Target, the UPF0358 protein SAMEA4384403_01712 from Mammaliicoccus: MHYDAEICQKAYDQLYNDSEKILQLIKVQMDNLTMPQCPLYEEVLDTQMFGLQKEVDFAVQIGLVDREKGQTLMASLEKELSKLHDAFTNA

Starting design, a 67-residue minibinder: NDDDEDVLNIFKRILALIKKEIELARKALRRSGGSGDAPDFFQEAIDQAEEQIDSLVSLFDLYLESQ

Modelled complex:
């Protein structure tokens, strides 16, 4: 292990905080489904997810974050995005 | 060393990607006009992407401090 546990925890907490902010963007869209679908909302959210995935991949590559913890963080967020996508297609 | 140079290159590529993410959100903000829920959403997306940059820089700094 290249790092103290406290440093690894700091790195994970930063990524978790970033994921929580994307989750809030998803929840805002879920709360406003009565608006017409706008491709820009989905494109912006997809791009935010891609950026976070690259940050998580980087943290795993340099050994700051365990691969399984990174995968769990992203899977949790992707599940919430999938709910939003389903809501758009079922409206 | 050579590993550090590889990590720097990966860092630079991710930074460039997040800057494009910000430009997309800024374009969406301009197209949404100046009022309503849409501009707030895109502004928050911009703010979040800037925090992604801060987190990326922090990850790289933690890596460098530990080498």
């Amino acid at each position: 292990m290249h790092y103290d546990a406290e440093i690894c925890q700091k790195a994970y907490d930063q990524l978790y905080n970033d994921s929580e902010k994307i989750l809030q963007l998803i929840k805002v869209q879920m709360d406003n489904l009565t608006m017409p679908q706008c491709p820009l909302y989905e494109e912006v959210l997809d791009t935010q997810m891609f950026g976070l995935q690259k940050e998580v991949d980087f943290a795993v590559q340099i050994g700051l974050v365990d691969r399984e913890k990174g995968q769990t963080l992203m899977a949790s967020l992707e599940k919430e995005l999938s709910k939003l996508h389903d809501a758009f297609t079922n409206a | 060393n050579d590993d550090d140079e590889d990590v720097l290159n990966i860092f630079k590529r991710i930074l460039a990607l997040i800057k494009k993410e910000i430009e997309l959100a800024r374009k969406a903000l301009r197209r949404s006009g100046g009022s309503g829920d849409a501009p707030d959403f895109f502004q928050e997306a911009i703010d979040q992407a800037e925090e992604q940059i801060d987190s990326l820089v922090s990850l790289f700094d933690l890596y460098l401090e530990s080498q």

The site was a largely helical surface of the target, with hydrophobic residues around Leu25, Tyr41 and Val44 at one end and Phe58, Ile62 and Leu64 at the other. Polar residues such as Gln14, Asp18, Lys21, Gln48 and Glu55 lay between them. The binder engaged it with two helices, and each mutant was built from and compared with the incumbent, the best design so far. All structures, and the effects on binding inferred from them, were computed rather than measured.

In F41Y/E51Y, binder Phe41 had rested on target Leu25, Gln29, Tyr41 and Leu45, while binder Glu51 formed a salt bridge with target Lys21 near the like-charged Asp18. Predicted affinity was essentially unchanged, and the starting design stayed. The tyrosine at 41 hydrogen-bonded to target Gln29 and reached Val28, whereas that at 51 only packed on Lys21. Gains and losses may have cancelled.

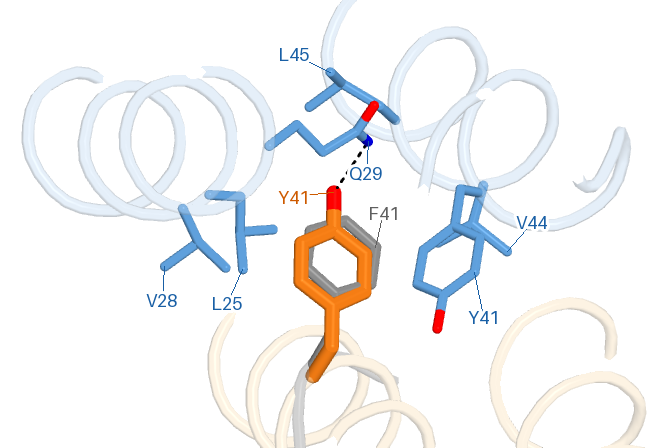
F41Y beside target Leu25, Val28, Gln29 and Tyr41, with the old side chain gray, the new one orange and target residues blue. These views use one predicted model apiece and draw its polar contacts as dashes; the description keeps to bonds found in a majority of the models.

I18Y/R31W replaced an isoleucine lying against target Glu55 and an arginine that grazed Leu40. The mutant was level with the incumbent in predicted affinity and was not kept. Binder Tyr18 hydrogen-bonded to target Glu55 and the Gly51 backbone, and binder Trp31 covered target Cys38 and Leu40. Binder Gln52 lost its backbone hydrogen bond to target Gln48, possibly offsetting these additions.

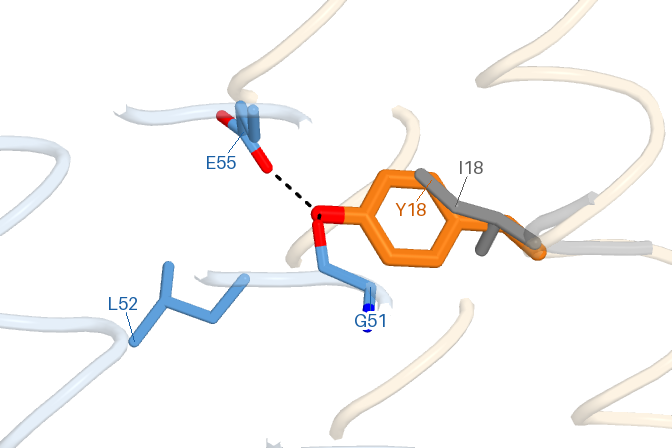
I18Y with target Gly51, Leu52 and Glu55.

A25I/Q48L altered an alanine just within reach of target Val44 and a glutamine packed on Lys21. Predicted affinity was lower. The isoleucine met target Val44, and the leucine added target Ile22 and Gln48, but binder Leu24 left target Thr47. Extra bulk may have disturbed the fit, or leucine may have suited its partly polar surroundings poorly.

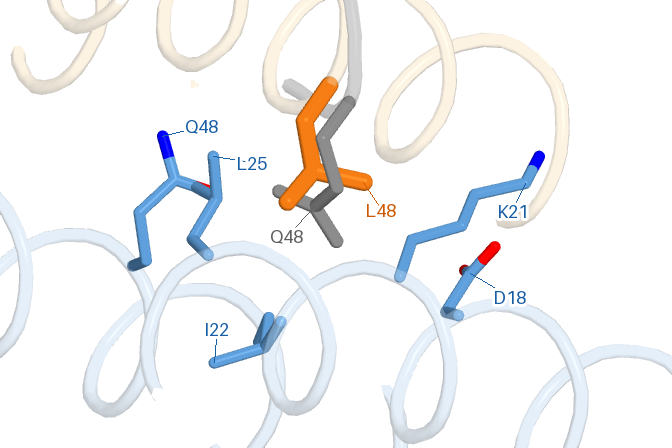
Q48L with target Lys21, Ile22 and Gln48.

Before Q52H/S58Y, binder Gln52 touched target Glu55 and hydrogen-bonded to the Gln48 backbone, and binder Ser58 hydrogen-bonded to target Gln14. The pair lowered predicted affinity. Histidine kept the backbone bond and added bonds to the target Gln48 and Glu55 side chains, while tyrosine merely leaned on Gln14. Losing the serine's bond was one plausible cost.

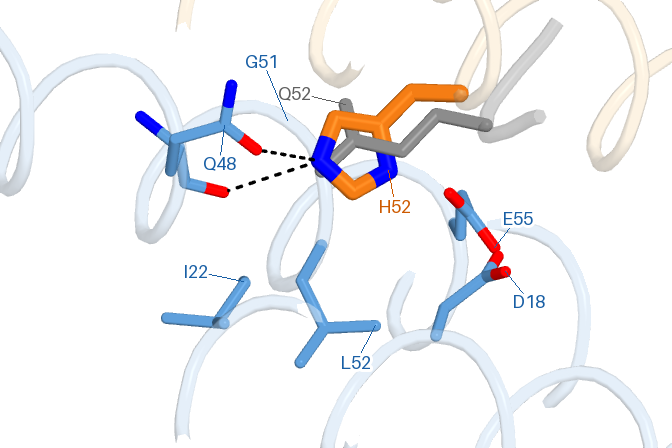
Q52H with target Gln48, Gly51, Leu52 and Glu55.

I18F/A49L enlarged the isoleucine on target Glu55 and an alanine in marginal contact with target Gln48. This mutant fell below the incumbent in predicted affinity. Phenylalanine reached target Gly51 as well as Glu55, and leucine settled against Gln48. Both put hydrophobic groups beside polar side chains without offering a hydrogen bond, which may have been unfavorable.

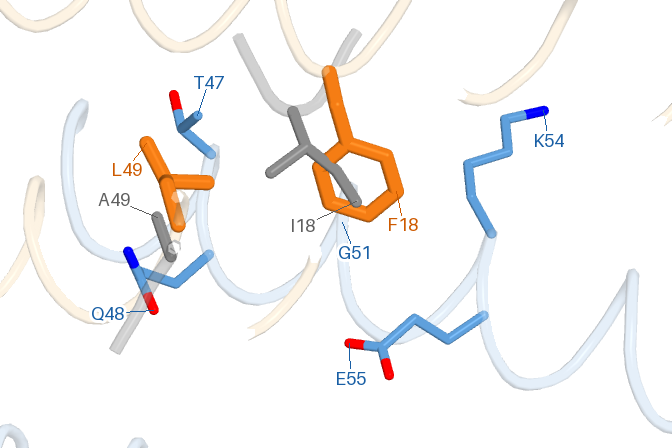
I18F and A49L with target Gln48, Gly51 and Glu55.

E21Y/F41L/F42W/Q52T changed a glutamate hydrogen-bonded to target Gln48, the phenylalanines on the Leu25, Leu40, Tyr41 and Val44 patch, and the glutamine bonded to the target Gln48 backbone. Predicted affinity was much lower. Binder Leu41 retained only target Tyr41, binder Trp42 traded that residue for Glu43, and both hydrogen bonds to target Gln48 disappeared. Thinner hydrophobic packing and lost polar contacts probably both contributed.

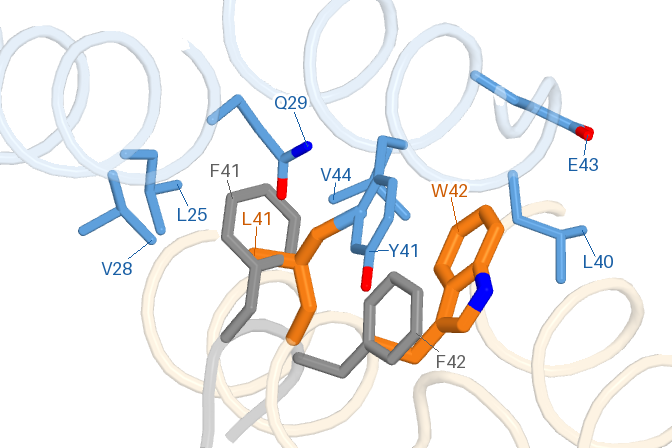
F41L and F42W with target Leu25, Leu40, Tyr41, Glu43 and Val44.

In I18L/E21N, the old residues touched target Glu55 and target Thr47 and Gln48, respectively. No clear difference in predicted affinity emerged, so the incumbent stood. Leucine moved onto target Gly51, and asparagine hydrogen-bonded to the Thr47 backbone. The glutamate's bond to target Gln48 thus appeared replaceable.

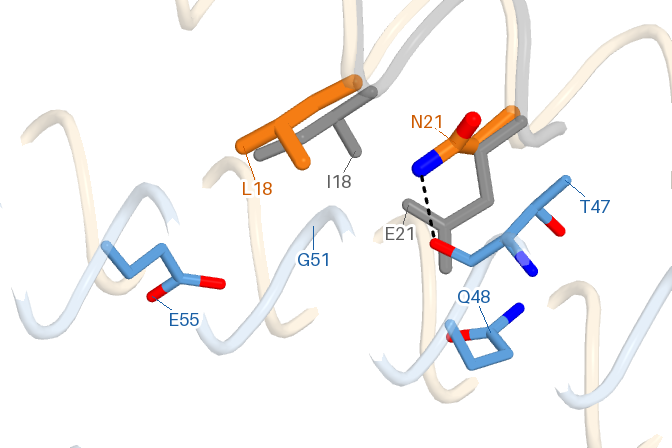
E21N and I18L with target Thr47, Gln48, Gly51 and Glu55.

I14R/A28Q replaced an isoleucine packed on target Lys54 and Phe58 and an alanine on Leu40. A large drop in predicted affinity followed. Arginine formed a salt bridge with target Asp57 and a hydrogen bond to Gln61, but brought its charge close to Lys54. The glutamine hardly reached target Leu40, and binder Ser58 lost its bond to target Gln14. Repulsion and a charged group beside target Phe58 may have outweighed the salt bridge.

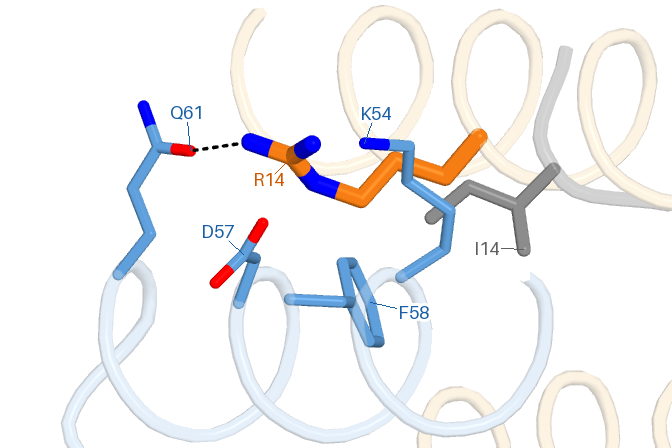
I14R with target Lys54, Asp57, Phe58 and Gln61.

F41Y/E51R/L56I/L59Y revisited the residues facing target Leu25 and Lys21, along with a leucine on Phe58 and another among Ala11, Phe58, Ala59 and Leu64. Predicted affinity stayed about the same, and nothing was carried forward. Binder Tyr41 again bonded to target Gln29, binder Ile56 added target Glu55, and binder Tyr59 hydrogen-bonded to Glu55 and the target Ala11 and Leu15 backbones. Placing arginine beside target Lys21, in place of a salt bridge, may have offset these gains.

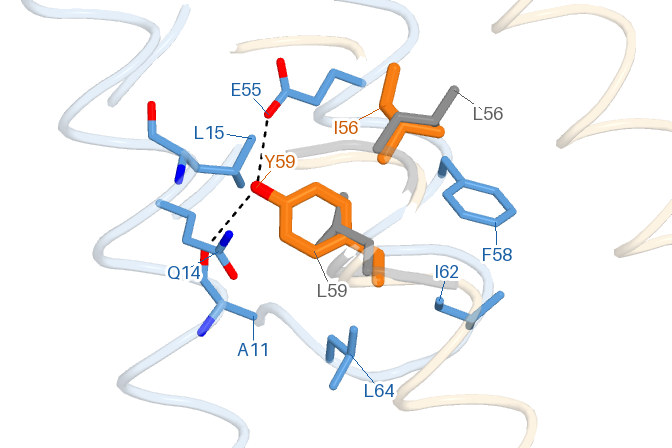
L59Y and L56I with target Ala11, Leu15, Glu55 and Phe58.

E51W/S58Q/F60L/Y63I altered the binder's partners for target Lys21, Gln14, Phe58 and Ile62, in that order. The predicted affinity was far lower. Tryptophan lay on target Asp18 and Lys21, glutamine touched Gln14 without a hydrogen bond, and leucine almost lost Phe58, although isoleucine gained Tyr3 and Leu64. Since other mutants had tolerated losing the salt bridge, the changes at binder positions 58 and 60 were the likelier causes.

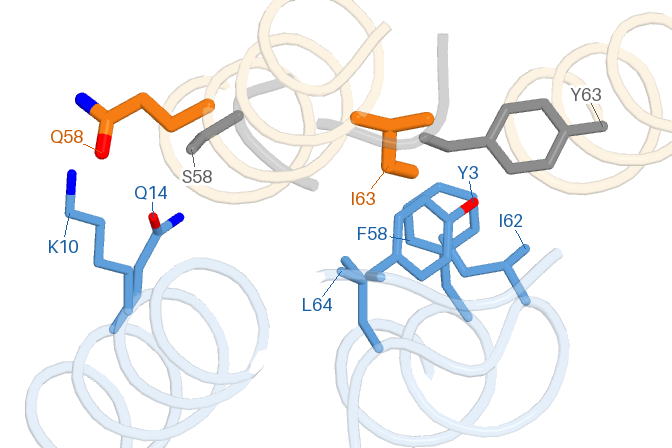
Y63I and S58Q with target Tyr3, Gln14, Ile62 and Leu64.

F11I/F41Y/Q48M/L59V changed the phenylalanines on target Phe58 and Leu25, the glutamine on Lys21 and the leucine reaching Leu64. Predicted affinity decreased. Isoleucine kept target Phe58, tyrosine bonded to Gln29, and methionine spread onto Ile22, Leu25 and Gln48. However, binder Val59 and Leu62 both fell short of target Leu64, and the bond to target Gln14 passed from binder Ser58 to Ser55. Valine may have underfilled its pocket.

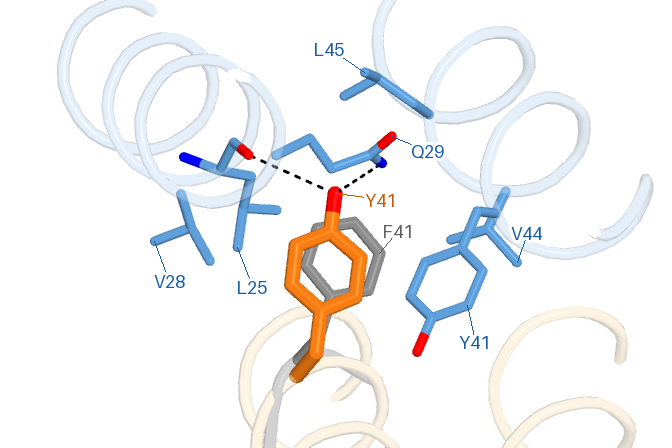
F41Y with target Leu25, Val28, Gln29 and Tyr41.

In L17V/A45I, the leucine had packed on target Phe50 and the alanine had made a backbone hydrogen bond to target Gln48. The result was a lower predicted affinity. Both interactions survived, and isoleucine added packing on target Leu25, Val44 and Gln48. The contacts did not explain the decline, although β-branched residues generally favor helices less than leucine and alanine do.

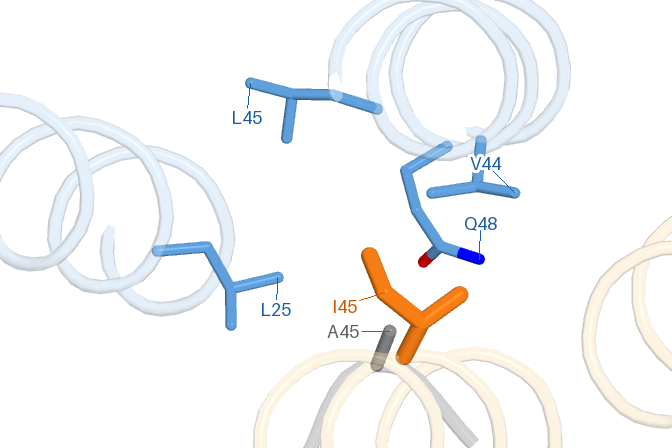
A45I with target Leu25, Val44 and Gln48.

Q48N/F60Y modified the glutamine against target Lys21 and a phenylalanine against target Phe58. Predicted affinity was higher, and this mutant became the incumbent. Binder Asn48 hydrogen-bonded to target Gln48 and the Lys21 backbone, while binder Tyr60 preserved the aromatic packing. The shorter amide probably matched these polar partners better, though neither mutation was tested alone.

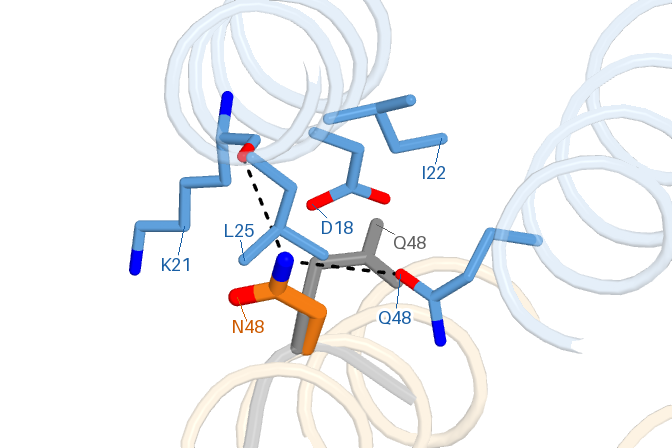
Q48N with target Lys21 and Gln48.

D37P/Q52R replaced a loop aspartate touching target Met35 and the glutamine on Gly51, Glu55 and the Gln48 backbone. With predicted affinity comparable, the incumbent was retained. Proline made no persistent contact, and arginine formed a salt bridge with target Glu55. That gain may have been balanced by lost hydrogen bonds, including the one from binder Asn48 to the target Lys21 backbone.

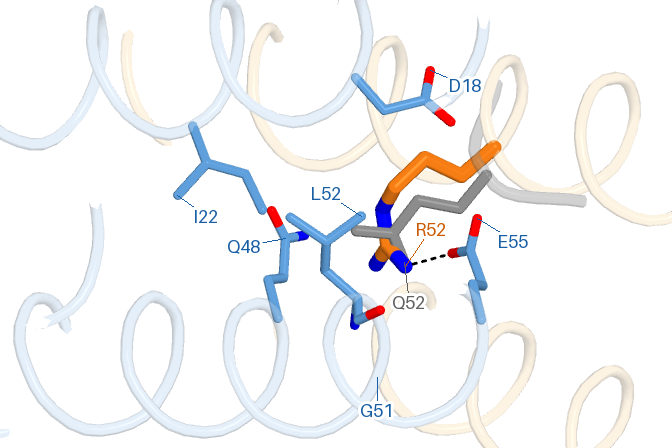
Q52R with target Asp18, Gln48 and Glu55.

I18K/A25L/D37S/Y63F involved residues that brushed target Glu55 and Val44, the aspartate on Met35, and a tyrosine on Met1 and Ile62. Together they gave lower predicted affinity. Lysine found no salt bridge, serine nearly let go of target Met35, and phenylalanine kept the tyrosine's partners. Leucine packed on target Val44, but binder Leu17, Glu21 and Leu24 each lost a contact, suggesting that bulk at position 25 shifted the first helix.

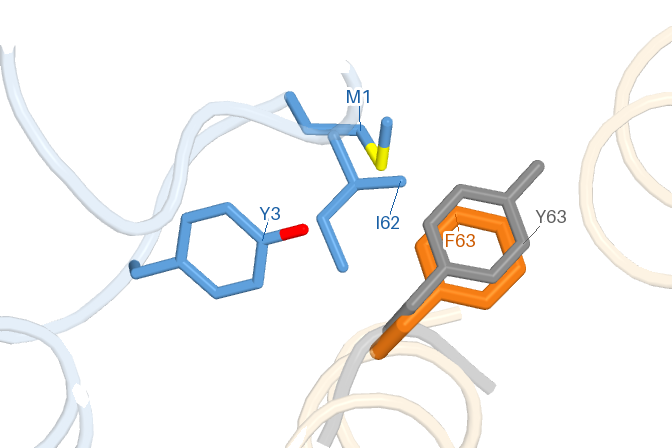
Y63F with target Met1, Tyr3 and Ile62.

I10L/A28K/F41Y/L59M changed the isoleucine on target Phe58, the alanine on Leu40, the phenylalanine by Leu25 and Gln29, and the leucine among Ala11, Phe58, Ala59 and Leu64. Predicted affinity rose, and all four mutations entered the incumbent. Leucine added target Gln61, lysine formed a salt bridge with Glu43, and tyrosine hydrogen-bonded to Gln29 and the Leu25 backbone. Methionine kept the old contacts and extended to target Leu15 and Glu55. Its flexible chain plausibly filled the pocket better, but the credit could not be divided.

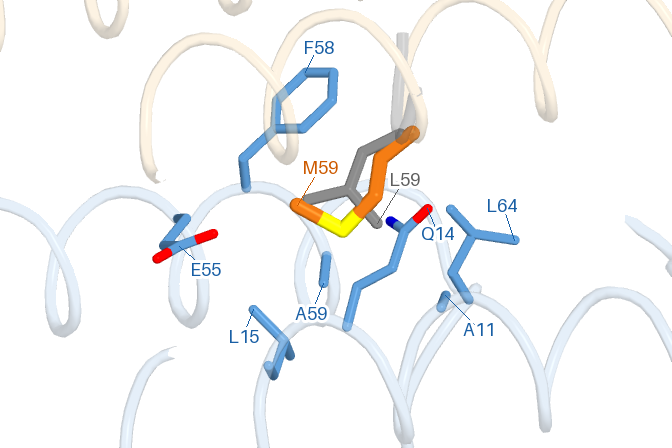
L59M with target Ala11, Leu15, Glu55, Phe58, Ala59 and Leu64.

I22Y/K28W/A38I/S55G replaced an isoleucine at the edge of target Thr47, the lysine paired with Glu43, a loop alanine on target Tyr41 and a serine hydrogen-bonded to Asp18. Predicted affinity fell sharply. Tryptophan lay on target Glu43 and Val44 without a salt bridge, while the other new residues made little or no contact. Glycine removed the bond to target Asp18 and may also have destabilized the second helix.

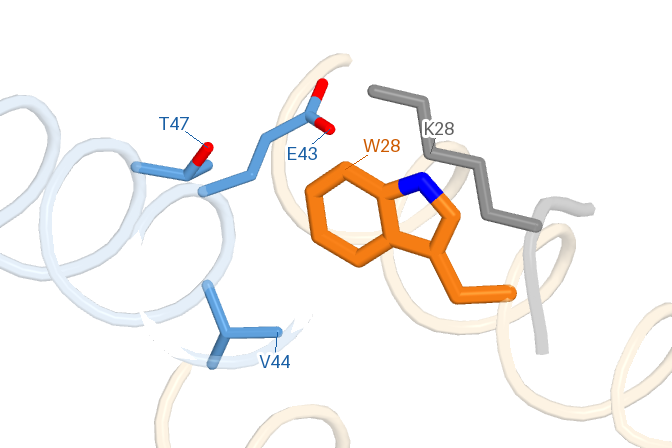
K28W with target Glu43, Val44 and Thr47, the old binder superimposed on the new pose.

In E21M/E51D/S66R/Q67L, the glutamates had contacted target Phe50 and Lys21, the serine Tyr3, and the glutamine, faintly, Met1. The mutant had lower predicted affinity than the incumbent. Aspartate kept the salt bridge, arginine added target Met1, and leucine had no stable partner. Methionine moved to target Thr47 and Gly51 while binder Leu17 and Ile18 lost target Lys54, so looser packing along the first helix may have been responsible.

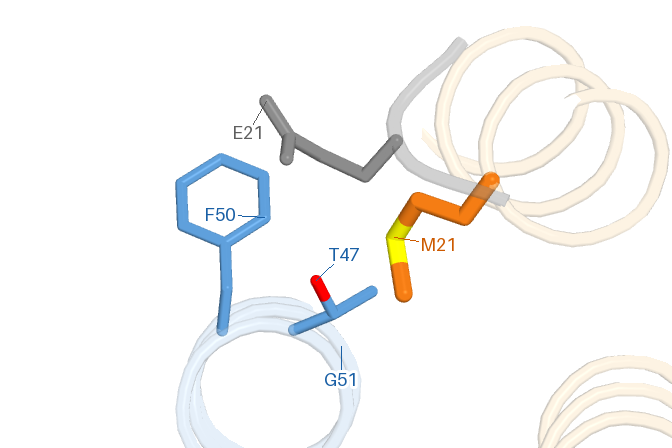
E21M with target Thr47, Phe50 and Gly51.

F11L/L17F/K28A/L62F altered the phenylalanine on target Phe58, the leucine on Phe50 and Lys54, the lysine on Glu43, and the leucine on Ile7, Lys10 and Ala11. Predicted affinity hardly moved, leaving the incumbent in place. Binder Leu11 kept target Phe58, and the new phenylalanines added target Thr47 and Gly51 from position 17 and Leu64 from position 62. Alanine returned to target Leu40. Broader packing may have compensated for the missing salt bridge.

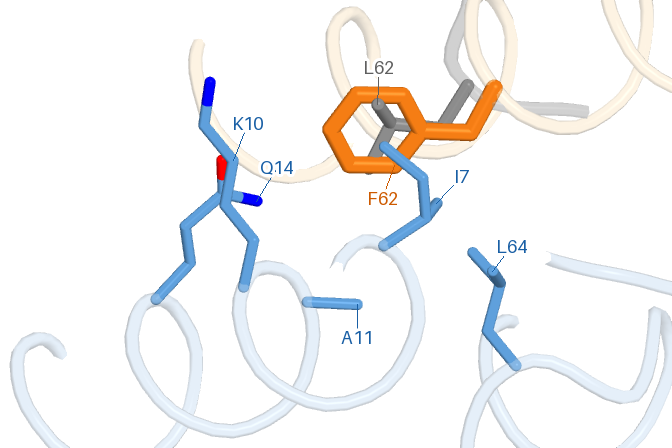
L62F with target Ile7, Lys10, Ala11 and Leu64.

The best design overall was I10L/A28K/F41Y/Q48N/L59M/F60Y, which had a confidently modelled interface and higher predicted affinity than the start: NDDDEDVLNLFKRILALIKKEIELARKKLRRSGGSGDAPDYFQEAIDNAEEQIDSLVSMYDLYLESQ

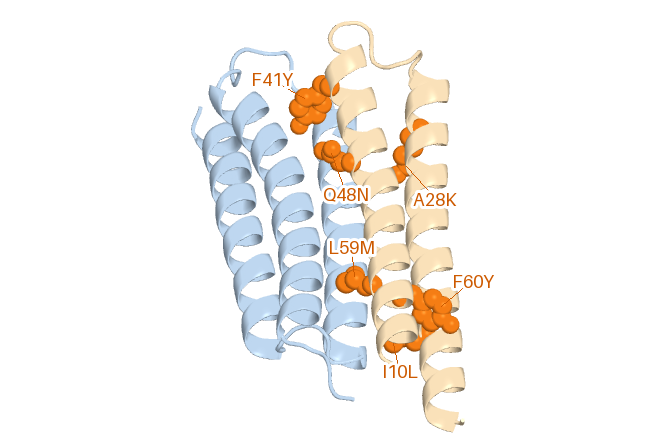
The final complex, with the target pale blue, the binder pale orange and side chains differing from the start shown as orange spheres.

The predictions favored hydrophobic cover at both ends of the site, although every mutant combined mutations and single-position preferences remained inferences. Target Phe58 was enclosed by binder Val7, Leu10, Phe11, Ile14, Leu56, Met59 and Tyr60, with a long side chain preferred at 59 and an aromatic one at 60. At the other end, aromatic binder residues 41 and 42 covered target Leu25, Leu40, Tyr41 and Val44, and tyrosine at 41 could also bond to Gln29. Between these patches, the predictions favored compact polar residues: binder Asn48 and Gln52 for target Gln48, Ser55 for Asp18 and Ser58 for Gln14. The salt bridges from binder Lys28 and Glu51 to target Glu43 and Lys21 fitted well but appeared replaceable.

Changes to avoid, because they accompanied lower predicted affinity, included arginine at binder position 14, smaller aliphatic residues at 41, 59 or 60, hydrophobic residues at 48, glycine at 55, larger residues at 58, and bulk in place of the alanines at 25, 45 and 49.